Designing a minibinder against a Bacillus BclA domain protein

The target is a BclA C-terminal domain-containing protein from Bacillus, and the sequence used here may be just one domain of it. The site of interest combines short stretches of strand with neighboring loops, and offers a mix of hydrophobic and polar side chains.

Target sequence: MNYQNDNNSKIHKPCTCPSPTSNSLNVVQTTPTIVSVNSAIPLDTVVNSNGTAISFTPPTTVLLEGGRTYLAIYEVQVIIQPGGNSAGITMYLNNNPIIGSGTSLGYTAGFTSVSAPAIFTTPSGITSTLTVNVGPYSNTLNTLGLTLAVVALT

Starting binder, 80 residues long: DDETEKELKEIIDFVEGFTEILENQDLSKSQIEKLLVLFENAVEMFAEVADDKSKGYIKIFKKKSKKFEKAYKKAMKKVQ

In silico complex, binder last:
């Protein structure tokens, strides 16, 4: 007698917790590099990748599926050159600076970290590019390690 | 010539900065190794920019590079 009640296994209370998104990327710079103004900081290692909406194209570029809203966060350790006016780092979407993603610091001795988030929506029907650049208002910058995390919100 | 001179001075300043950090801060092995990679990047940049008229800057860069190498070896000895 192998009758089983199918209702028992199919009736669960809905979880009210948000589910993790299915599209995320964490990519890092492990090789320190001196980066010129208006150049993208190189990334060399994919730490984690989920789904297909977000991918990494070496040496600098995250590719983003169109028509989606993303959260991106970067943190980068730098050495700011003496005599420079500021260190400037900004995220660029399709080679245009993302408003609000920029950081700026004056000279300090030693290692300094900077970080900023952005929320933005990619145009429908095209693949977008995302980079983290030195600039647009910066001196040449000694970069020791960039971490970039991107998550699709939609 | 003015632009070349400015670039060479900037690279020398990077190396001086790396040396100062090595001499004045307690660093992890990982941090010291990252400074070496930046120094190697600076050497490559200097070689790309320098020309026949850069003799004075080449002398200065060699002196500052030697100071960096001494500071690097001392810092690595402390952590190894």
């Amino acid at each position: 007698m192998n009758y089983q009640n199918d209702n028992n296994s199919k009736i669960h209370k809905p979880c009210t917790c948000p589910s993790p998104t299915s599209n995320s990327l964490n990519v890092v710079q492990t090789t320190p590099t001196i980066v010129s103004v208006n150049s993208a900081i190189p990334l060399d290692t994919v730490v984690n990748s989920n789904g297909t909406a977000i991918s990494f194209t070496p040496p600098t570029t995250v590719l983003l599926e169109g028509g989606r809203t993303y959260l991106a966060i970067y943190e980068v350790q730098v050495i700011i050159q003496p005599g420079g006016n500021s260190a400037g780092i900004t995220m660029y979407l399709n080679n245009n600076p993302i408003i609000g993603s920029g950081t700026s610091l004056g000279y300090t001795a030693g290692f300094t970290s900077v970080s900023a988030p952005a929320i933005f929506t990619t145009p429908s029907g095209i693949t977008s590019t995302l980079t983290v650049n030195v600039g647009p208002y910066s001196n040449t910058l000694n970069t020791l390690g960039l971490t970039l995390a991107v998550v699709a919100l939609t | 010539d003015d632009e070349t001179e400015k670039e060479l001075k900037e690279i020398i300043d990077f190396v001086e900065g790396f040396t100062e950090i090595l001499e004045n801060q307690d660093l992890s092995k990982s941090q010291i190794e990252k400074l070496l990679v930046l120094f190697e990047n600076a050497v490559e940049m200097f070689a790309e920019v320098a020309d026949d008229k850069s003799k004075g800057y080449i002398k200065i860069f060699k002196k500052k590079s030697k100071k960096f190498e001494k500071a690097y070896k001392k810092a690595m000895k402390k952590v190894q």

The starting binder meets the target with two helices. On helix 1, Phe14, Phe18 and Ile21 lie against a surface that includes the target's Ile79, Gln81 and Asn142. Helix 2, from Gln31 to Met45, covers the target's Pro32 to Ile34, along with Phe111 and Leu144.

Each variant alters the best design so far, called the working design. All structures and effects on binding are computed, so they are plausible estimates and not measurements.

Variant 1. Carrying Glu7→Leu/Gly17→Tyr, the binder is predicted to bind better than the starting design. Gly17 has no lasting contact, whereas the tyrosine rests against the target's Ile79, Gln81 and Pro82 and hydrogen bonds to its Tyr107 and Gly110 backbone. Binder Leu27 also gains contact with target Phe111. Position 7 stays off the interface, so the tyrosine is the likelier cause, though the pair is not separated. Both changes enter the working design.

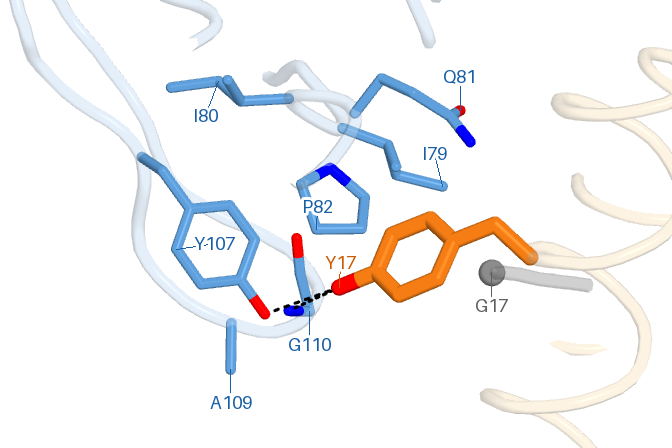
Gly17→Tyr beside target Ile79, Gln81, Pro82, Tyr107 and Gly110, with the old residue in gray, the new side chain in orange and the target's residues in blue. These views use one predicted model apiece and draw its polar contacts as dashes; a bond that most other predictions lack is treated as absent in the text.

Variant 2. For the Ser30→Arg variant, predicted binding is about the same. Position 30 is on helix 2, but neither serine nor the longer, positively charged arginine keeps hold of the target, which probably explains the indifference. The working design keeps serine.

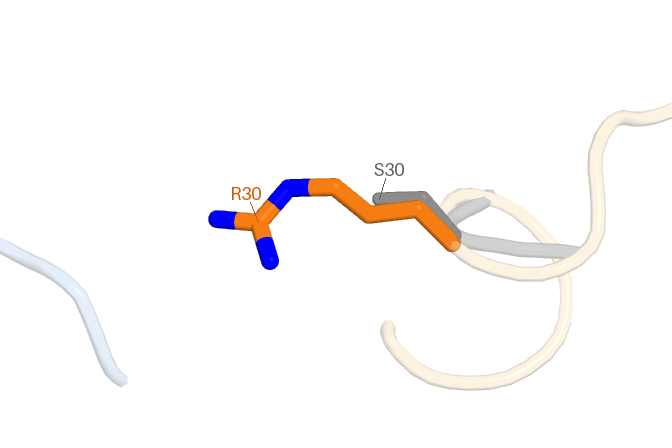
Ser30→Arg, with no target residue near enough to be drawn.

Variant 3. Consider Tyr17→Phe, which is expected to worsen binding. The ring still lies along target residues Ile79 to Pro82 and touches Tyr107, but without its hydroxyl it loses both hydrogen bonds. That suggests the target's loop from Tyr107 to Gly110 rewards a polar tip on the ring.

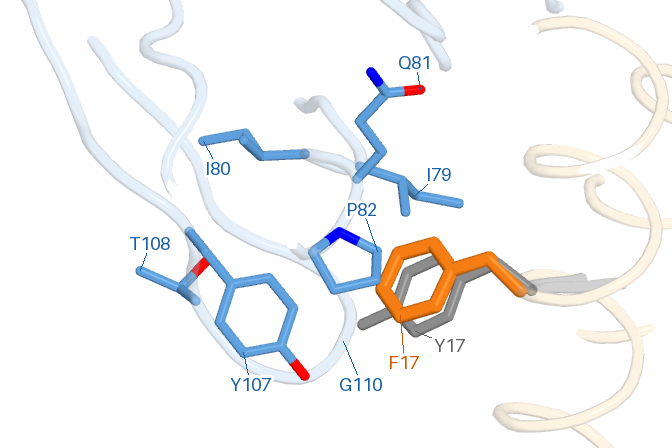
Tyr17→Phe among target Ile79, Gln81, Pro82, Tyr107 and Gly110.

Variant 4. With Glu10→Leu/Tyr17→Phe, the binder ranks below the working design in predicted binding. On helix 1, Leu10 settles against target Thr140, which the glutamate only grazes. However, Phe17 again lacks the tyrosine's hydrogen bonds, and binder Ile21 loses contact with target Ile79. Whatever the leucine adds, it does not seem to cover the loss.

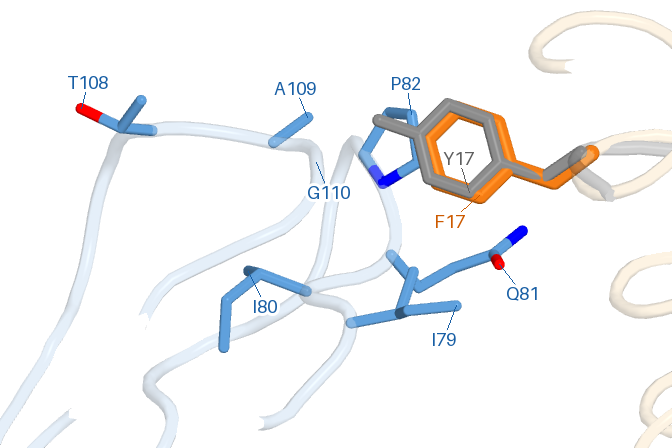
The Tyr17→Phe change of this pair, near target Ile79, Gln81, Pro82, Ala109 and Gly110.

Variant 5. As a variant of the working design, Tyr17→Pro is predicted to be a far weaker binder. It cannot be placed reliably on the target, so there are no new contacts to read. Proline removes the aromatic ring and hydroxyl, and because it cannot donate a backbone hydrogen bond, it may also distort helix 1.

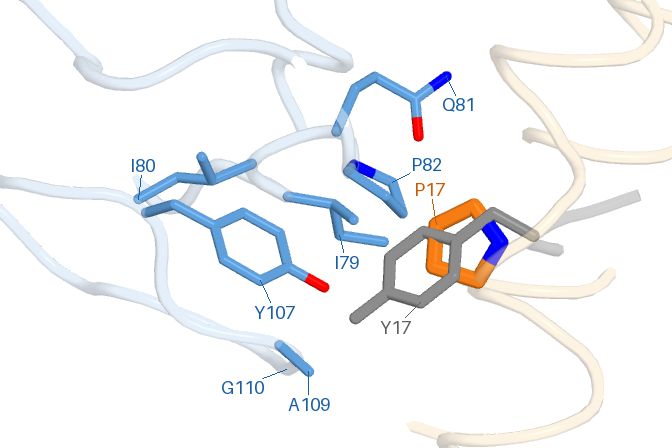
Tyr17→Pro, shown with target Ile79, Gln81, Pro82, Tyr107 and Gly110.

Variant 6. Carrying Phe14→Asp/Lys34→Met, the binder is expected to bind far worse. In the working design, Phe14 touches the target's Ile34, Gln81 and Thr140, while Lys34 lies against its Pro32 and Leu144. The variant has no trustworthy bound structure. It adds a negative charge and removes a positive one at the interface, and either change could be responsible.

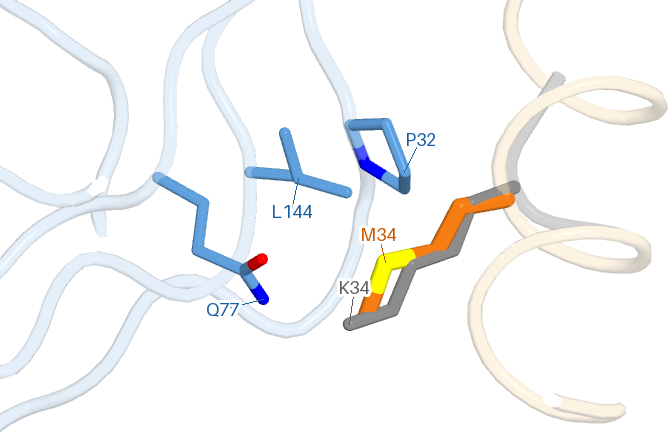
The Lys34→Met change of this pair, near target Pro32, Gln77 and Leu144.

Variant 7. For the Phe14→Asn variant, modelled binding improves. Asparagine gives up the ring's contacts with target Ile34 and Thr140, stays against Gln81 and adds a hydrogen bond to Asn142. Binder Tyr17 now also leans on target Tyr107, although the backbone of binder Asp13 loses a hydrogen bond to target Gln81. A small amide plausibly suits a spot flanked by two target amides. Asn14 joins the working design.

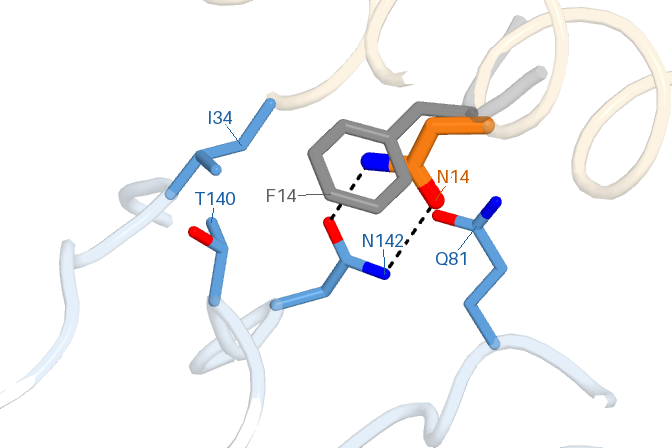
Phe14→Asn beside target Ile34, Gln81, Thr140 and Asn142.

Variant 8. Consider Asn14→Met/Ala42→Leu, which lowers predicted binding. Methionine only brushes target Gln81 and Asn142, and the hydrogen bond to the latter disappears. On helix 2, Leu42 makes fuller contact with target Ile34 than alanine does, but binder Asn41 loses its hydrogen bond to that residue's backbone. Despite some gains elsewhere, trading these polar links for hydrophobic bulk appears unfavorable, though neither change can be blamed alone.

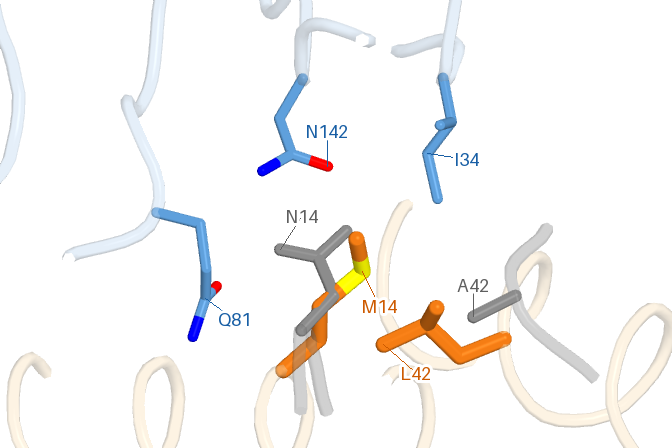
Asn14→Met/Ala42→Leu with target Ile34, Gln81 and Asn142.

Variant 9. With Phe18→Trp/Lys34→Gln, the binder is expected to rank below the working design. Tryptophan keeps the contact with target Asn142, hydrogen bonds to it and reaches target Ile34, while glutamine retains the lysine's partners. Elsewhere, binder Tyr17 stops resting on target Gln81 and Tyr107, and binder Asn41 loses its hydrogen bond. The larger ring may unsettle its neighbors, or the missing charge may matter.

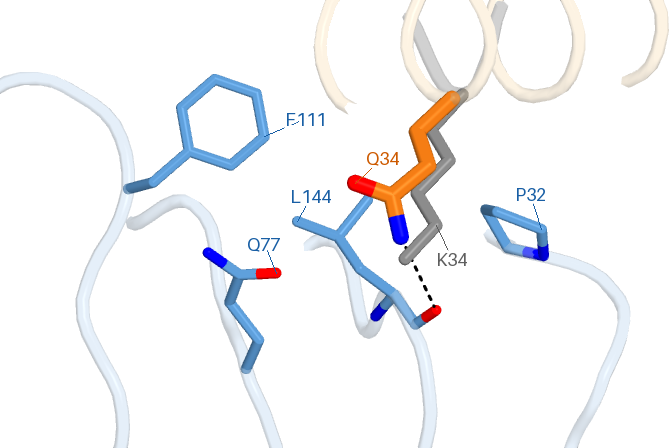
The Lys34→Gln change of this pair, near target Pro32, Gln77, Phe111 and Leu144.

Variant 10. As a variant of the working design, Leu38→Phe is computed to be a much weaker binder. Leu38 sits centrally on helix 2, bridging the target's Pro32 and Thr33 to its Asn142 and Leu144. No dependable placement emerges with phenylalanine, perhaps because a rigid ring is too large for that space.

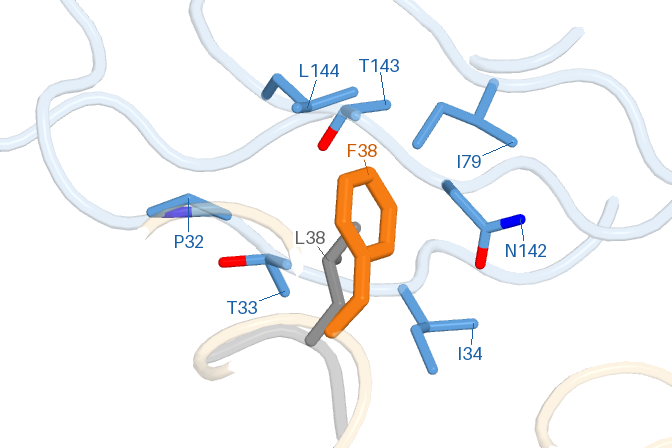
Leu38→Phe, overlaid on the working design's bound position, with target Pro32, Thr33, Asn142 and Leu144.

Variant 11. Carrying Lys34→Met/Val37→Ala, the binder is predicted to bind far worse. Met34 keeps target Leu144 but exchanges Pro32 for Phe111, and Ala37 still touches target Pro32 as the valine does. These modest shifts do not explain so large a drop. The lost charge and the smaller side chain at 37 are both candidates.

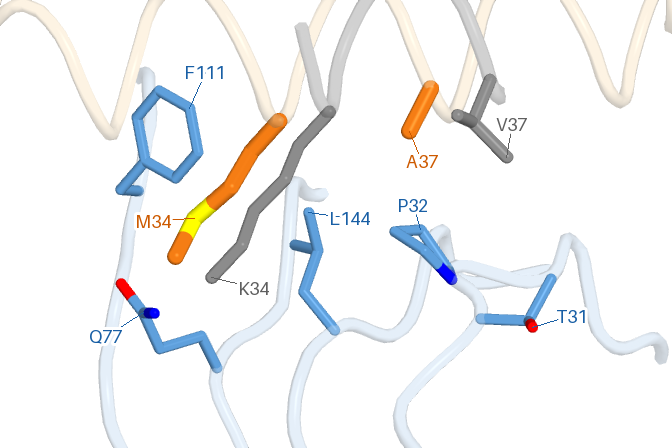
Lys34→Met/Val37→Ala beside target Thr31, Pro32, Gln77, Phe111 and Leu144.

Variant 12. For the Leu38→Ile variant, computed binding falls sharply. Isoleucine keeps all the leucine's partners and adds target Ile34. Nearby, binder Lys34 leaves target Leu144 and hydrogen bonds to Gln77, while binder Asn14 loses target Gln81. The contacts give no clear cause. Since phenylalanine also fares badly, position 38 probably depends on leucine's particular shape, which branches farther from the backbone than isoleucine's.

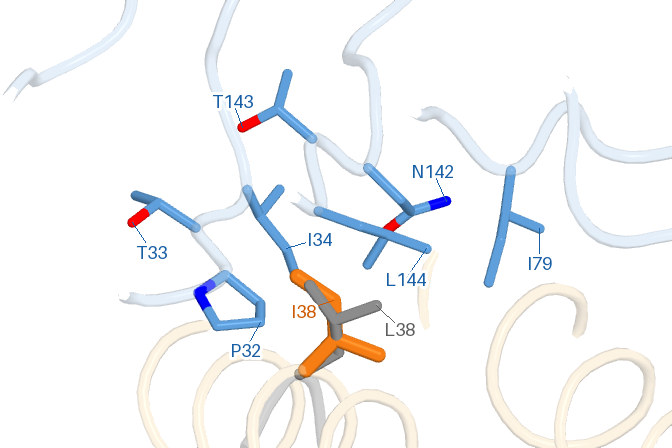
Leu38→Ile among target Pro32, Thr33, Ile34, Asn142 and Leu144.

Variant 13. Consider Tyr17→Gly, which is expected to weaken binding greatly. Restoring the starting residue erases every steady contact at this position, and glycine may loosen the helix too. Binder Glu10 gains hydrogen bonds to target Asn139 and Thr140, but they evidently do not compensate. This supports the tyrosine as the useful change in variant 1.

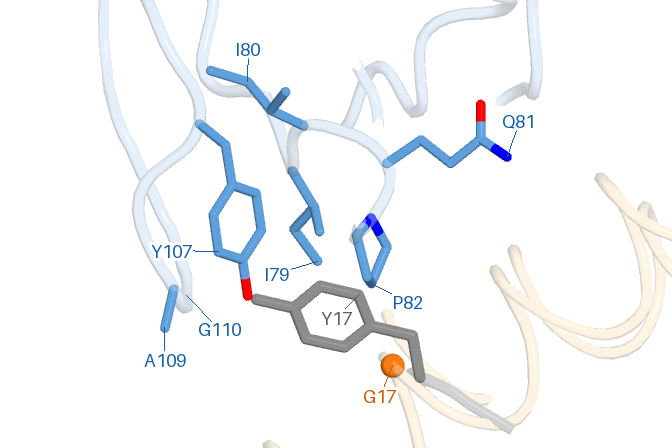
Tyr17→Gly with target Ile79, Gln81, Pro82, Tyr107 and Gly110.

Variant 14. With Asn14→Tyr, the binder ranks far below the working design in predicted binding. Like the earlier phenylalanine, tyrosine touches target Ile34, Gln81 and Thr140. The hydrogen bond to target Asn142 goes, and binder Tyr17 no longer leans on target Tyr107. A compact polar fit seems more valuable here than a ring's broader reach.

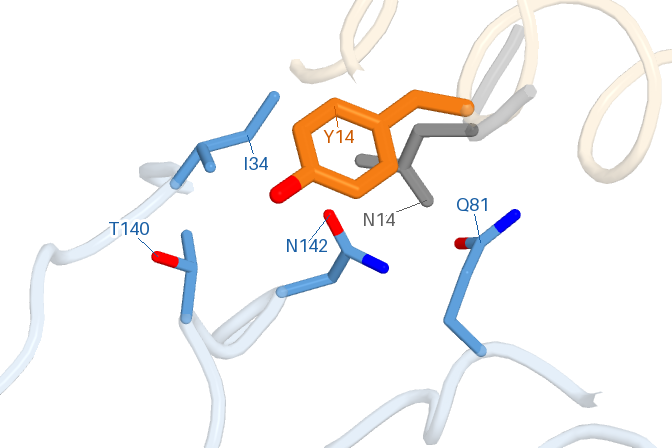
Asn14→Tyr beside target Ile34, Gln81, Thr140 and Asn142.

Variant 15. Made alone in the working design, Lys34→Met gives a far weaker predicted binder. Methionine touches target Pro32 and Leu144 just as lysine does, and the only contact lost is the packing of binder Tyr17 against target Tyr107, so contacts explain little. Lysine's charged tip may matter, perhaps through nearby target Gln77. This change could by itself account for variants 6 and 11, leaving the effects of Asp14 and Ala37 unknown.

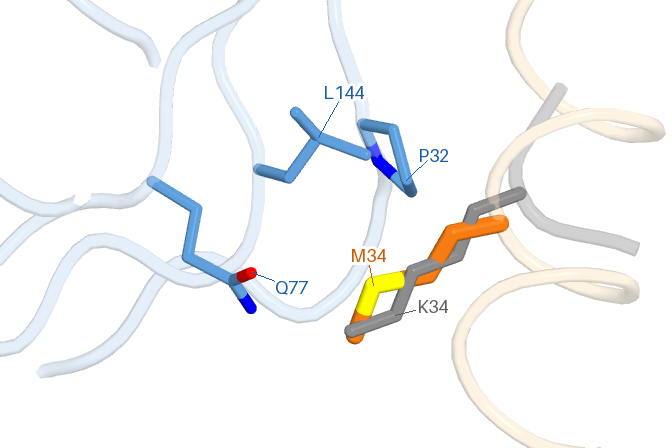
Lys34→Met near target Pro32, Gln77 and Leu144.

Variant 16. Carrying Phe18→His, the binder is modelled as binding much worse. Histidine stays against target Asn142 and adds Ile79, but binder Asn14 and Tyr17 both lose contact with target Gln81, and Tyr17 stops resting on target Tyr107. Tyr17 has the same losses in the variant containing Trp18, so Phe18 may help hold its helix 1 neighbors in position.

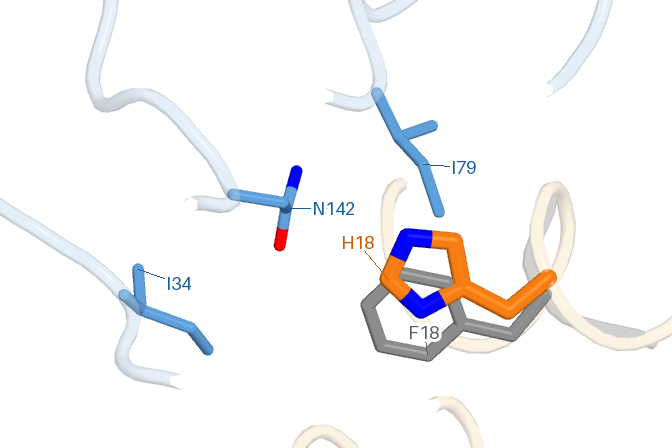
Phe18→His with target Ile34, Ile79 and Asn142.

Variant 17. For the Tyr17→Arg variant, predicted binding is worse. Arginine keeps contact with target Pro82 and Tyr107, still hydrogen bonds to the latter, and reaches Ala109. Its backbone partner shifts from target Gly110 to Thr108, and it leaves Ile79 and Gln81. A flexible chain with a polar end apparently does only part of tyrosine's job.

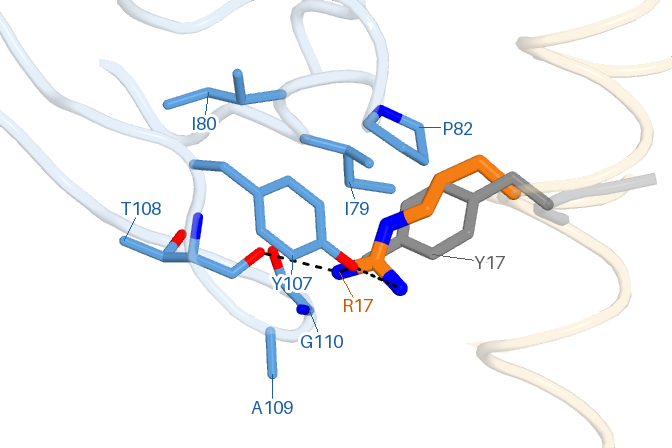
Tyr17→Arg among target Ile79, Pro82, Tyr107, Thr108 and Ala109.

Variant 18. Consider Ile21→Pro, which sharply reduces expected binding. Ile21 makes a hydrophobic contact with target Ile79, and with proline the binder finds no convincing placement. Loss of that contact, disruption of helix 1 or both could be the reason.

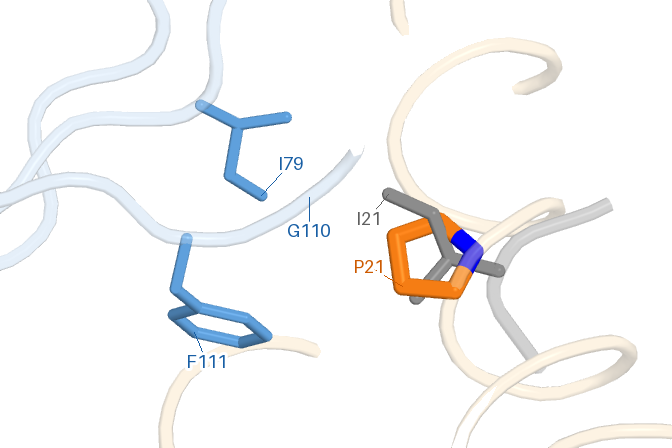
Ile21→Pro near target Ile79, Gly110 and Phe111.

Variant 19. With Ile21→Arg, the binder is predicted to rank far below the working design. Again the bound structure is too uncertain to interpret. Arginine is generally comfortable in helices, so the likelier problem is a long, charged side chain facing the hydrophobic patch around target Ile79 and Phe111.

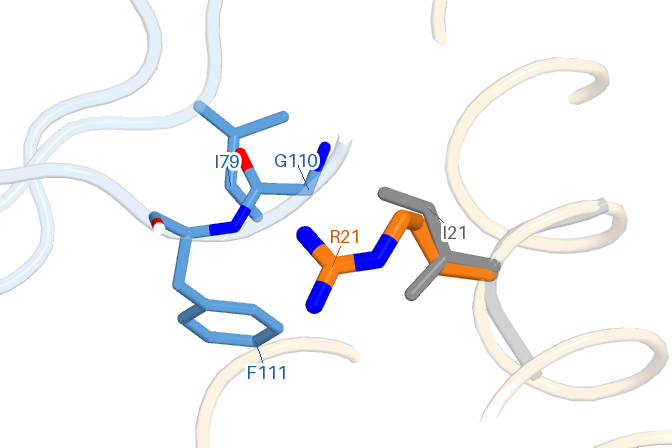
Ile21→Arg, overlaid on the working design's bound position, with target Ile79, Gly110 and Phe111.

The best design overall is variant 7, which carries Glu7→Leu/Phe14→Asn/Gly17→Tyr. It is predicted to bind far better than the starting design, and its interface is modelled with confidence.

Final sequence: DDETEKLLKEIIDNVEYFTEILENQDLSKSQIEKLLVLFENAVEMFAEVADDKSKGYIKIFKKKSKKFEKAYKKAMKKVQ

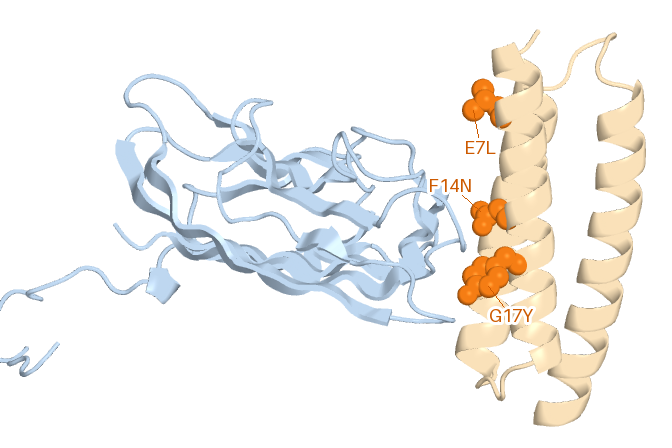
The whole final complex, with the target in pale blue, the binder in pale orange and the side chains that differ from the start as orange spheres.

On helix 1, the predictions favor side chains that meet the target's polar groups. Position 17 does best with tyrosine, whose ring covers the target's Ile79, Gln81 and Pro82 while its hydroxyl bonds to Tyr107 and the Gly110 backbone. Position 14 prefers a small amide that can pair with target Asn142. Beside these, the favored residues are hydrophobic: phenylalanine at 18, and isoleucine at 21 against target Ile79. Binder Leu7 is carried along with no demonstrated role.

On helix 2, the predictions favor keeping leucine at 38 and lysine at 34, both against target Pro32 and Leu144, where even replacements of similar size are costly. The rest of the modelled interface is untested or never changed alone: binder Val37 meets target Pro32, binder Asn41 and Met45 meet target Ile34, and binder Gln31 and Leu35 join the loop residue Leu27 around target Phe111.

The predictions argue against proline at 17 or 21, aromatic rings at 14, histidine at 18, arginine at 21, methionine at 34, and a bulkier or differently branched residue at 38. They also caution against judging a side chain by how much it touches, since at positions 14, 18 and 38 a residue that reaches more of the target gives weaker predicted binding.